Designing a minibinder for a lipocalin-like protein

The site on this target, a lipocalin-like domain-containing protein from Cystobacterineae, poses a problem of mixed chemistry. Methionines, prolines and aromatic rings lie beside polar side chains and exposed backbone, so a binder must cover nonpolar surface without depriving polar groups of hydrogen-bond partners. All structures and binding effects described here are computed predictions, not experimental findings.

Target: MLKDELVGTWKLLSMEYVQPDGRRNHPFGIHLLGCLMYDAHGNMSVQLMRKDRASFESPDPLASQPQETKAAMDGATFYFGTYSVDEETRVVSHAIEGSLFPNWQGVVQRRHAVVEAEKLSLRTEPMPFKGSHGVMVLTWRRLTGRAGTPGH

Starting binder: LEELLERFRRAAAGDDEEDQKLAQRLFNEIEAYVEASDDDDDDYLIFIAFQMYQALEASRQRLRRRQ

Co-folded model of the target and the binder:
Amino acid sequence: MLKDELVGTWKLLSMEYVQPDGRRNHPFGIHLLGCLMYDAHGNMSVQLMRKDRASFESPDPLASQPQETKAAMDGATFYFGTYSVDEETRVVSHAIEGSLFPNWQGVVQRRHAVVEAEKLSLRTEPMPFKGSHGVMVLTWRRLTGRAGTPGH
Amino acid sequence: LEELLERFRRAAAGDDEEDQKLAQRLFNEIEAYVEASDDDDDDYLIFIAFQMYQALEASRQRLRRRQ
């Protein structure tokens, strides 16, 4: 079942806009950090960010300048909530409870999931761009073996 | 393009049906501007389109939930 295949922790490999002719673009850049977690109880959390986000000038987190804060936020997507799976369509729904961008709270986002061995692909609905229809594809690798399963 | 984006962001942040309708119209205008563009920075333009698409969908869902 797709739900059982999704359970785990995943590291972001790439985020690409893929057109029907096979062209690929990298709208978030190619230097990314990301973590996606699905638990067995229907909870999920995701963090996605540009790796090259600039450090703030001040070490005090409350003393940031508006332009620094905007740049850091523009380069990041963080949310958590619950998930459900439609096993027939293989669509994963993320019901967002909390989000860095507050306007996404209460929103449901849908992704088509493909799991192949240790890799997960999550795809959006088609999105038009310059007369074509592509999809945003995020590719993830399963993280294995940590404190809970150190090598025997 | 920036002026259209700023107007779009304000409309998409709104809570009522008129704001959502304005956001949709501005999205269509920005899409037309992007389609006519000879700009080679497709990565940036796709990033913008993706962010707008998500904001518009969030706006639609908020309105549906209130009905």
């Amino acid at each position: 079942m797709l739900k059982d295949e999704l359970v785990g922790t995943w590291k972001l490999l790439s985020m690409e806009y893929v057109q029907p002719d096979g062209r690929r673009n990298h709208p978030f850049g190619i230097h990314l950090l990301g973590c996606l977690m699905y638990d067995a109880h229907g909870n999920m959390s995701v963090q996605l960010m540009r790796k090259d986000r600039a450090s703030f000038e001040s070490p005090d987190p409350l003393a940031s300048q508006p332009q620094e804060t905007k740049a850091a936020m523009d380069g990041a997507t963080f949310y958590f909530g619950t998930y459900s799976v439609d096993e027939e369509t293989r669509v994963v729904s993320h019901a967002i409870e909390g989000s860095l961008f507050p306007n996404w709270q209460g929103v449901v986002q849908r992704r088509h999931a493909v799991v192949e061995a240790e890799k997960l692909s999550l795809r959006t609905e088609p999105m038009p761009f310059k007369g074509s229809h592509g999809v945003m594809v995020l590719t993830w690798r399963r993280l294995t073996g940590r404190a809970g399963t150190p090598g025997h | 393009l920036e002026e259209l984006l700023e107007r779009f962001r304000r409309a998409a942040a709104g809570d009522d049906e008129e704001d959502q309708k304005l956001a949709q119209r501005l999205f269509n205008e920005i899409e037309a501007y992007v389609e006519a563009s000879d700009d080679d920075d497709d990565d940036y333009l796709i990033f913008i389109a993706f962010q707008m698409y998500q904001a518009l969908e969030a706006s639609r869902q908020r309105l549906r939930r209130r009905q």

The 67-residue binder meets the target mainly through helix 3, helix 2 and the loop between them. Substitutions are always in the binder. Each variant is made from, and compared with, the working design, which is the best one up to that point.

1. Is F27Y/D38P/Q51E predicted to let the binder engage the target more strongly? Result: Yes, more strongly. Loop residue D38 has no lasting contact, whereas P38 hydrogen-bonds through its backbone to target K130, and binder D39 gains a salt bridge to that lysine. Y27 in helix 2 brushes target P128, and E51 in helix 3 stays out of contact. Proline may stiffen the loop usefully, but no substitution is tested alone. All three enter the working design.

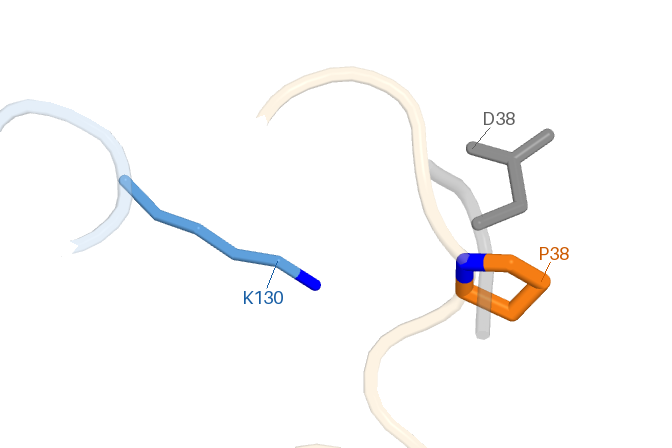
D38P beside target K130, with the old side chain gray, the new one orange and target residues blue. Each close-up shows one of several predicted models, with close polar atoms joined by dashes; the description keeps to bonds found in a majority of the models.

2. Which label fits the predicted effect of I46Y/F50Y: beneficial, detrimental or neutral? Result: Detrimental, by a wide margin. In the working design, these helix 3 residues cover largely nonpolar surface: I46 lies against target Y17, N25, P27 and F129, and F50 against target M15, T124, M127 and M136. The variant cannot be placed reliably, so its contacts are unknown. Added bulk or buried hydroxyls may be responsible.

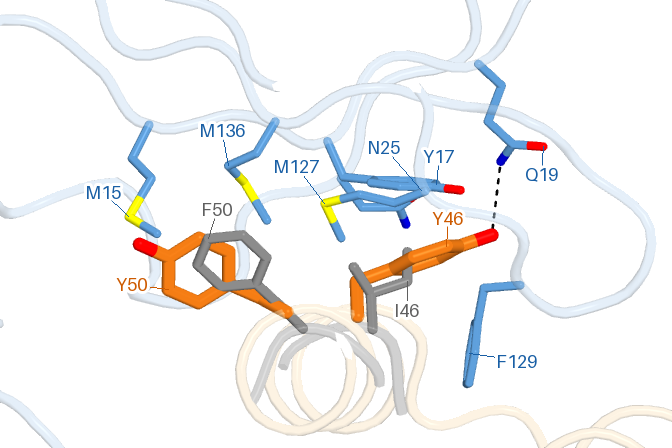
I46Y/F50Y among target M15, Y17, N25, M127, F129 and M136.

3. Is S37L predicted to be harmful or helpful? Result: Neither, apparently. Serine and leucine both hydrogen-bond to target K130 through the loop backbone, which probably explains why the swap matters little. S37 stays.

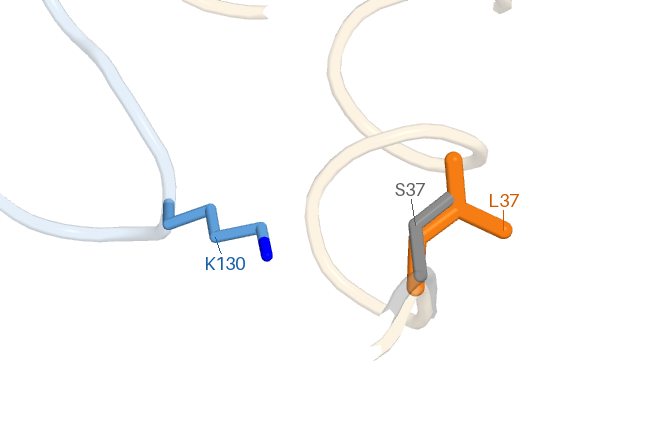
S37L near target K130.

4. If V34L/R62Y is introduced, what happens to predicted binding? Result: It decreases. V34 in helix 2 rests against target F129 and K130, but leucine only grazes K130. In helix 3, Y62 loses the arginine's faint contact with target N103. Leucine's shape may fit poorly, though either substitution could be responsible, and neither is kept.

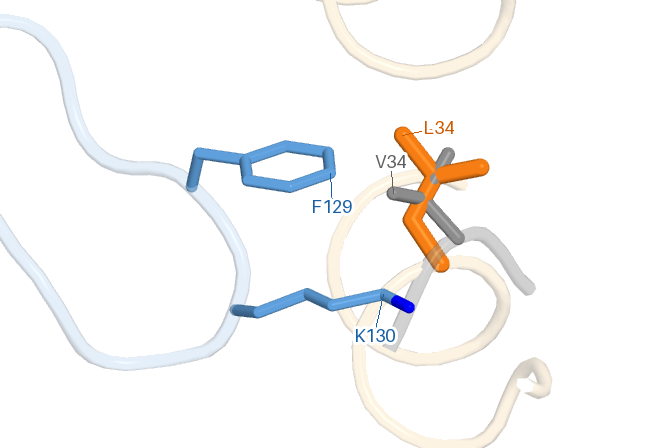
V34L beside target F129 and K130.

5. Is I46Y alone expected to strengthen engagement? Result: No, it is expected to weaken it greatly. Again no dependable binding arrangement emerges. The space that isoleucine fills among target Y17, N25, P27 and F129 seems unable to take a long, rigid ring with a polar tip. This substitution could account for variant 2 by itself, leaving the effect of F50Y unknown. I46 stays.

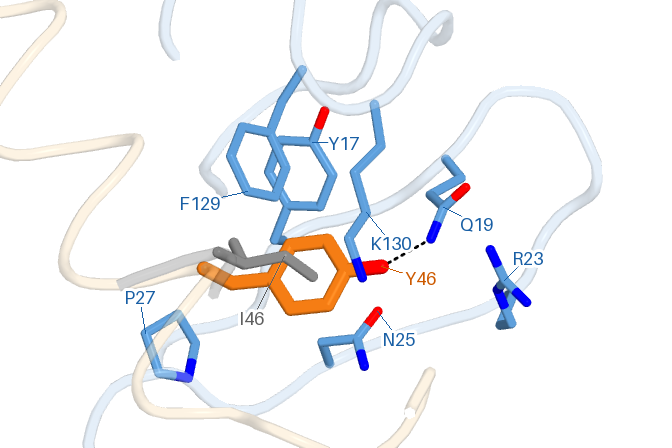
I46Y amid target Y17, N25, P27, F129 and their neighbors.

6. In the prediction, is V34I/F47A beneficial, detrimental or neutral? Result: Beneficial. Unlike leucine, I34 preserves valine's contacts with target F129 and K130, perhaps because it also branches at the beta carbon. A47 in helix 3 still meets target P27 and F28 without a ring. Binder D43 now reaches target P27, while binder F50 leaves target M15. Alanine may let the helix settle closer, but the credit cannot be divided. Both join the working design.

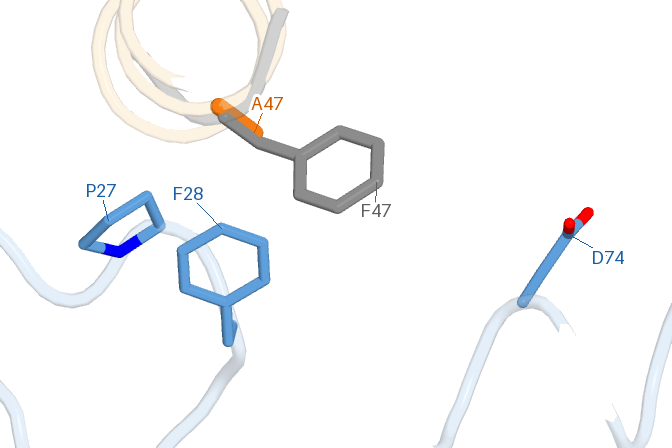
F47A near target P27, F28 and D74.

7. On this new working design, is S37L expected to harm or help? Result: Neither, apparently. The backbone bond to target K130 again survives. Binder E35 loses a hydrogen bond to the backbone of target G131, at no evident cost. Serine is retained.

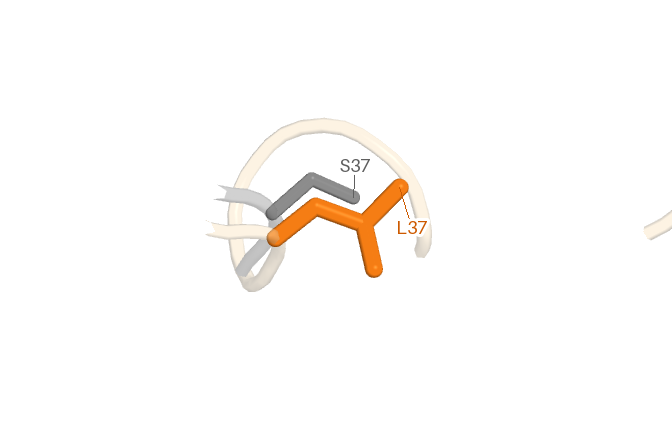
S37L, with no target residue near enough to be drawn.

8. What does D43E do to predicted binding? Result: Binding stays about level. Early in helix 3, D43 hydrogen-bonds to target N25 and the backbone of target H26. The longer glutamate keeps both bonds, trading contact with target P27 for closer contact with N25. The preserved bonds plausibly explain the tie, and D43 remains.

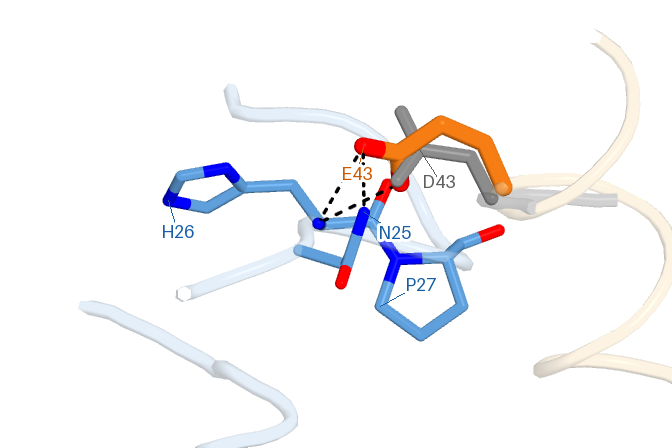
D43E beside target N25, H26 and P27.

9. Will D43Q/A47Y give stronger modelled engagement? Result: No, far weaker. Q43 keeps the bond to target H26 but loses the one to N25. Y47 still meets target P27 and F28 and adds a hydrogen bond to the backbone of target D74. However, binder F50 loses target T124, binder Y53 loses its bond to target P126, and binder R9 approaches the like-charged target K70. The helix may have shifted, though bulk alone is a doubtful cause, since phenylalanine fitted at 47 earlier. Neither substitution is kept.

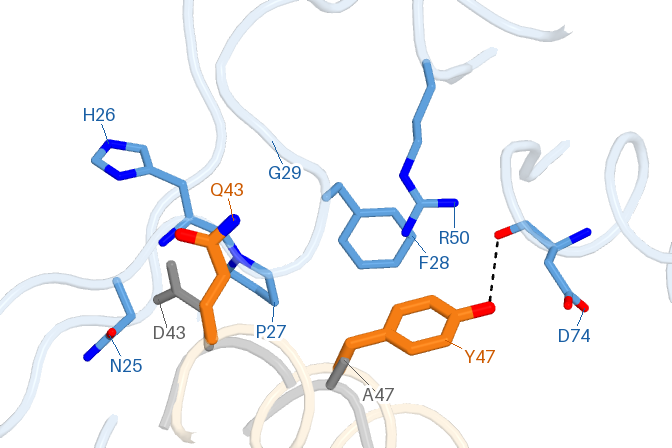
D43Q/A47Y with target N25, H26, P27, F28 and D74 among the surrounding residues.

10. Is the computed effect of E31M beneficial, detrimental or neutral? Result: Beneficial. E31 in helix 2 just brushes target P128. Methionine lightly touches both P128 and F129, and binder A49 gains contact with target M127. A flexible nonpolar chain probably suits these rings better than a carboxylate does, although the new contacts are modest. M31 enters the working design.

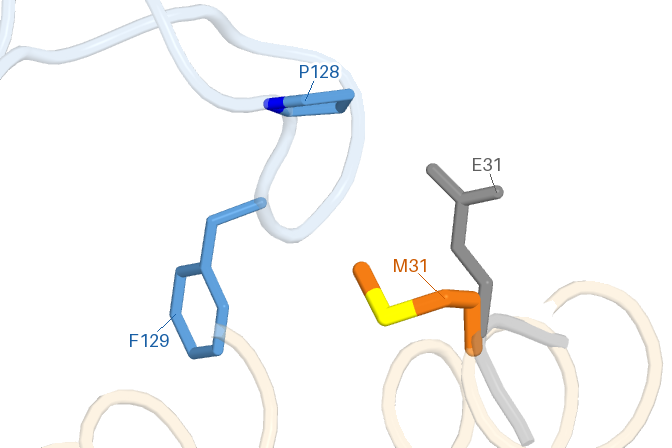
E31M beside target P128 and F129.

11. Does D43N/Y53W look harmful or helpful in the prediction? Result: Neither. N43 reproduces the aspartate's contacts, suggesting that charge is dispensable there. In helix 3, Y53 hydrogen-bonds to the backbone of target P126 and lies against M127 and P128, whereas tryptophan gives up the bond and covers target T124, E125 and M127. Binder P38 and D39 also lose their links to target K130. The working design stands.

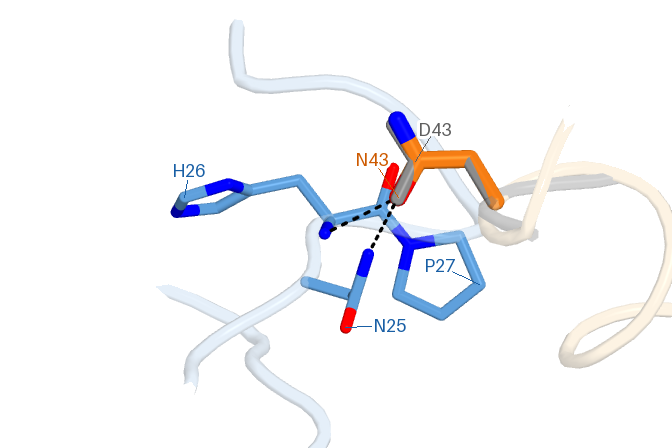
D43N beside target N25, H26 and P27.

12. With E35A/E57D, what happens to predicted binding? Result: It stays put. E35 in helix 2 leans on target K130 and bonds to the G131 backbone, while alanine merely skims K130. D57 in helix 3 gains a faint contact with target V108. Binder P38 and D39 again lose their links to K130, so these appear expendable. Neither substitution is adopted.

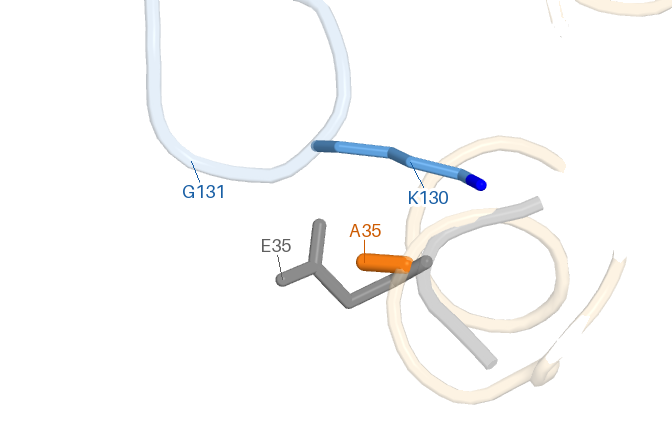
E35A near target K130 and G131.

13. Is S37L/Y53W/Q54L predicted to engage the target more strongly? Result: No, about as strongly. L37 retains the backbone bond to target K130, and W53 again trades the P126 bond for contact along target T124, E125 and M127. L54 in helix 3 meets target W104, as glutamine does, so a more nonpolar side chain brings no evident gain. None is carried forward.

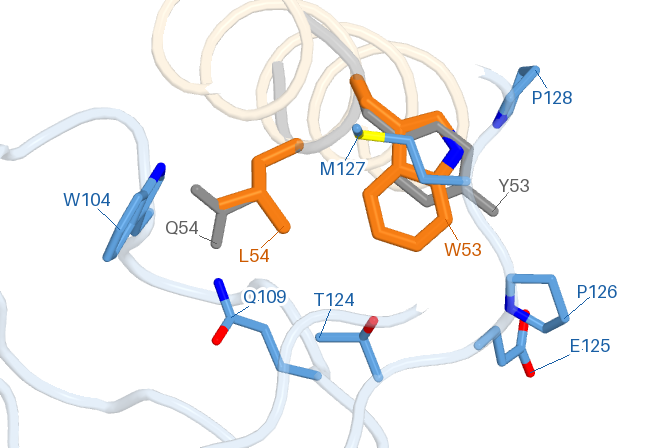
Y53W/Q54L near target W104, Q109 and T124 through P128.

14. Which label suits the modelled effect of E35A/Y53W/R65A: beneficial, detrimental or neutral? Result: Neutral. A35 and W53 behave as before, and A65, at the end of helix 3, loses the arginine's hydrogen bond to the backbone of target G106. Such outlying bonds may add little because water competes for them. The working design is unchanged.

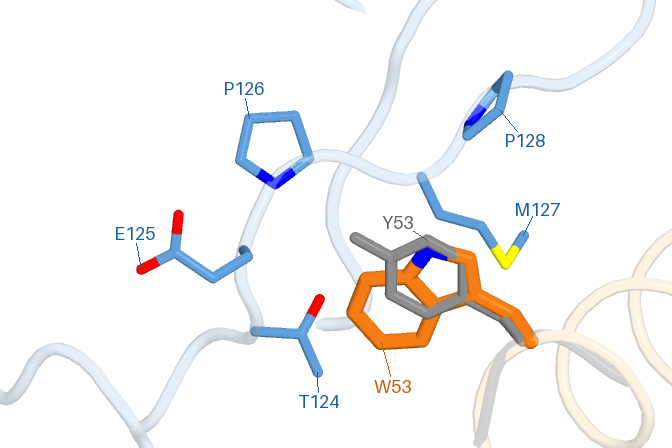
Y53W alongside target T124 through P128.

15. Is E35A/D43N/A55Q expected to be harmful or helpful? Result: Neither, apparently. A35 gives up the bond to target G131, while N43 keeps those to target N25 and H26. In helix 3, Q55 reaches target W104, which A55 does not. Binder A58 also meets W104, but binder A49 leaves target M127. Gains and losses may cancel, and the variant is set aside.

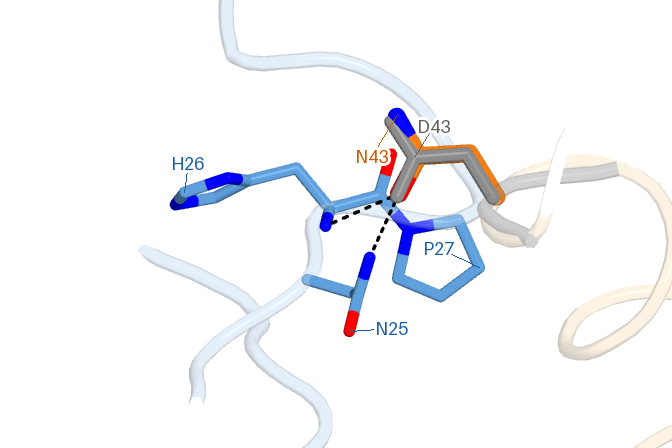
D43N next to target N25, H26 and P27.

16. If S37N/R62Q is introduced, what happens to predicted binding? Result: It decreases. Where R62 only grazes target N103, Q62 bonds to the backbone of target N103 and Q105 and touches V107. Yet binder positions 37, 38 and 39 all lose their bonds to target K130. Losses at 38 and 39 are tolerated in variants 11 and 12, so the further loss at 37 may matter, although R62Q cannot be ruled out. Neither is kept.

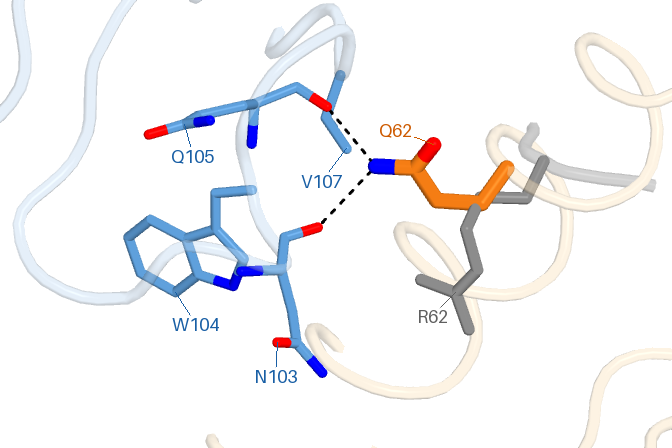
R62Q beside target N103, W104, Q105 and V107.

The best design overall is variant 10, carrying F27Y/E31M/V34I/D38P/F47A/Q51E. It is predicted to bind far better than the starting design, and its interface is modelled with confidence.

Final binder: LEELLERFRRAAAGDDEEDQKLAQRLYNEIMAYIEASPDDDDDYLIAIAFEMYQALEASRQRLRRRQ

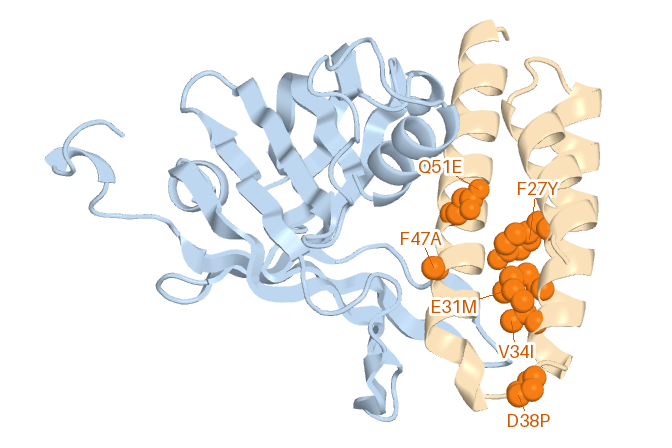
The final complex, with the target pale blue, the binder pale orange and the side chains that differ from the start as orange spheres.

For this target, the predictions favor a closely fitted nonpolar center. Binder I46 fills the space beside target Y17, P27 and F129, and binder F50 covers target M127 and M136. Around them, the favored residues are methionine at 31, beta-branched isoleucine at 34 and small alanine at 47, though only methionine is tested alone. Either tyrosine or tryptophan appears to serve at 53.

At the polar margin, the predictions favor a loop, here with proline at 38, that offers its backbone to target K130, with acidic binder residues nearby. Position 43 suits a side chain that bonds to both target N25 and H26, as aspartate, glutamate and asparagine do. The hydrogen bonds from binder positions 35 and 65 seem optional.

The clearest substitution to avoid is I46Y. The pairs D43Q/A47Y, V34L/R62Y and S37N/R62Q are also predicted to weaken binding, and two of them show that a new hydrogen bond need not make up for contacts lost elsewhere.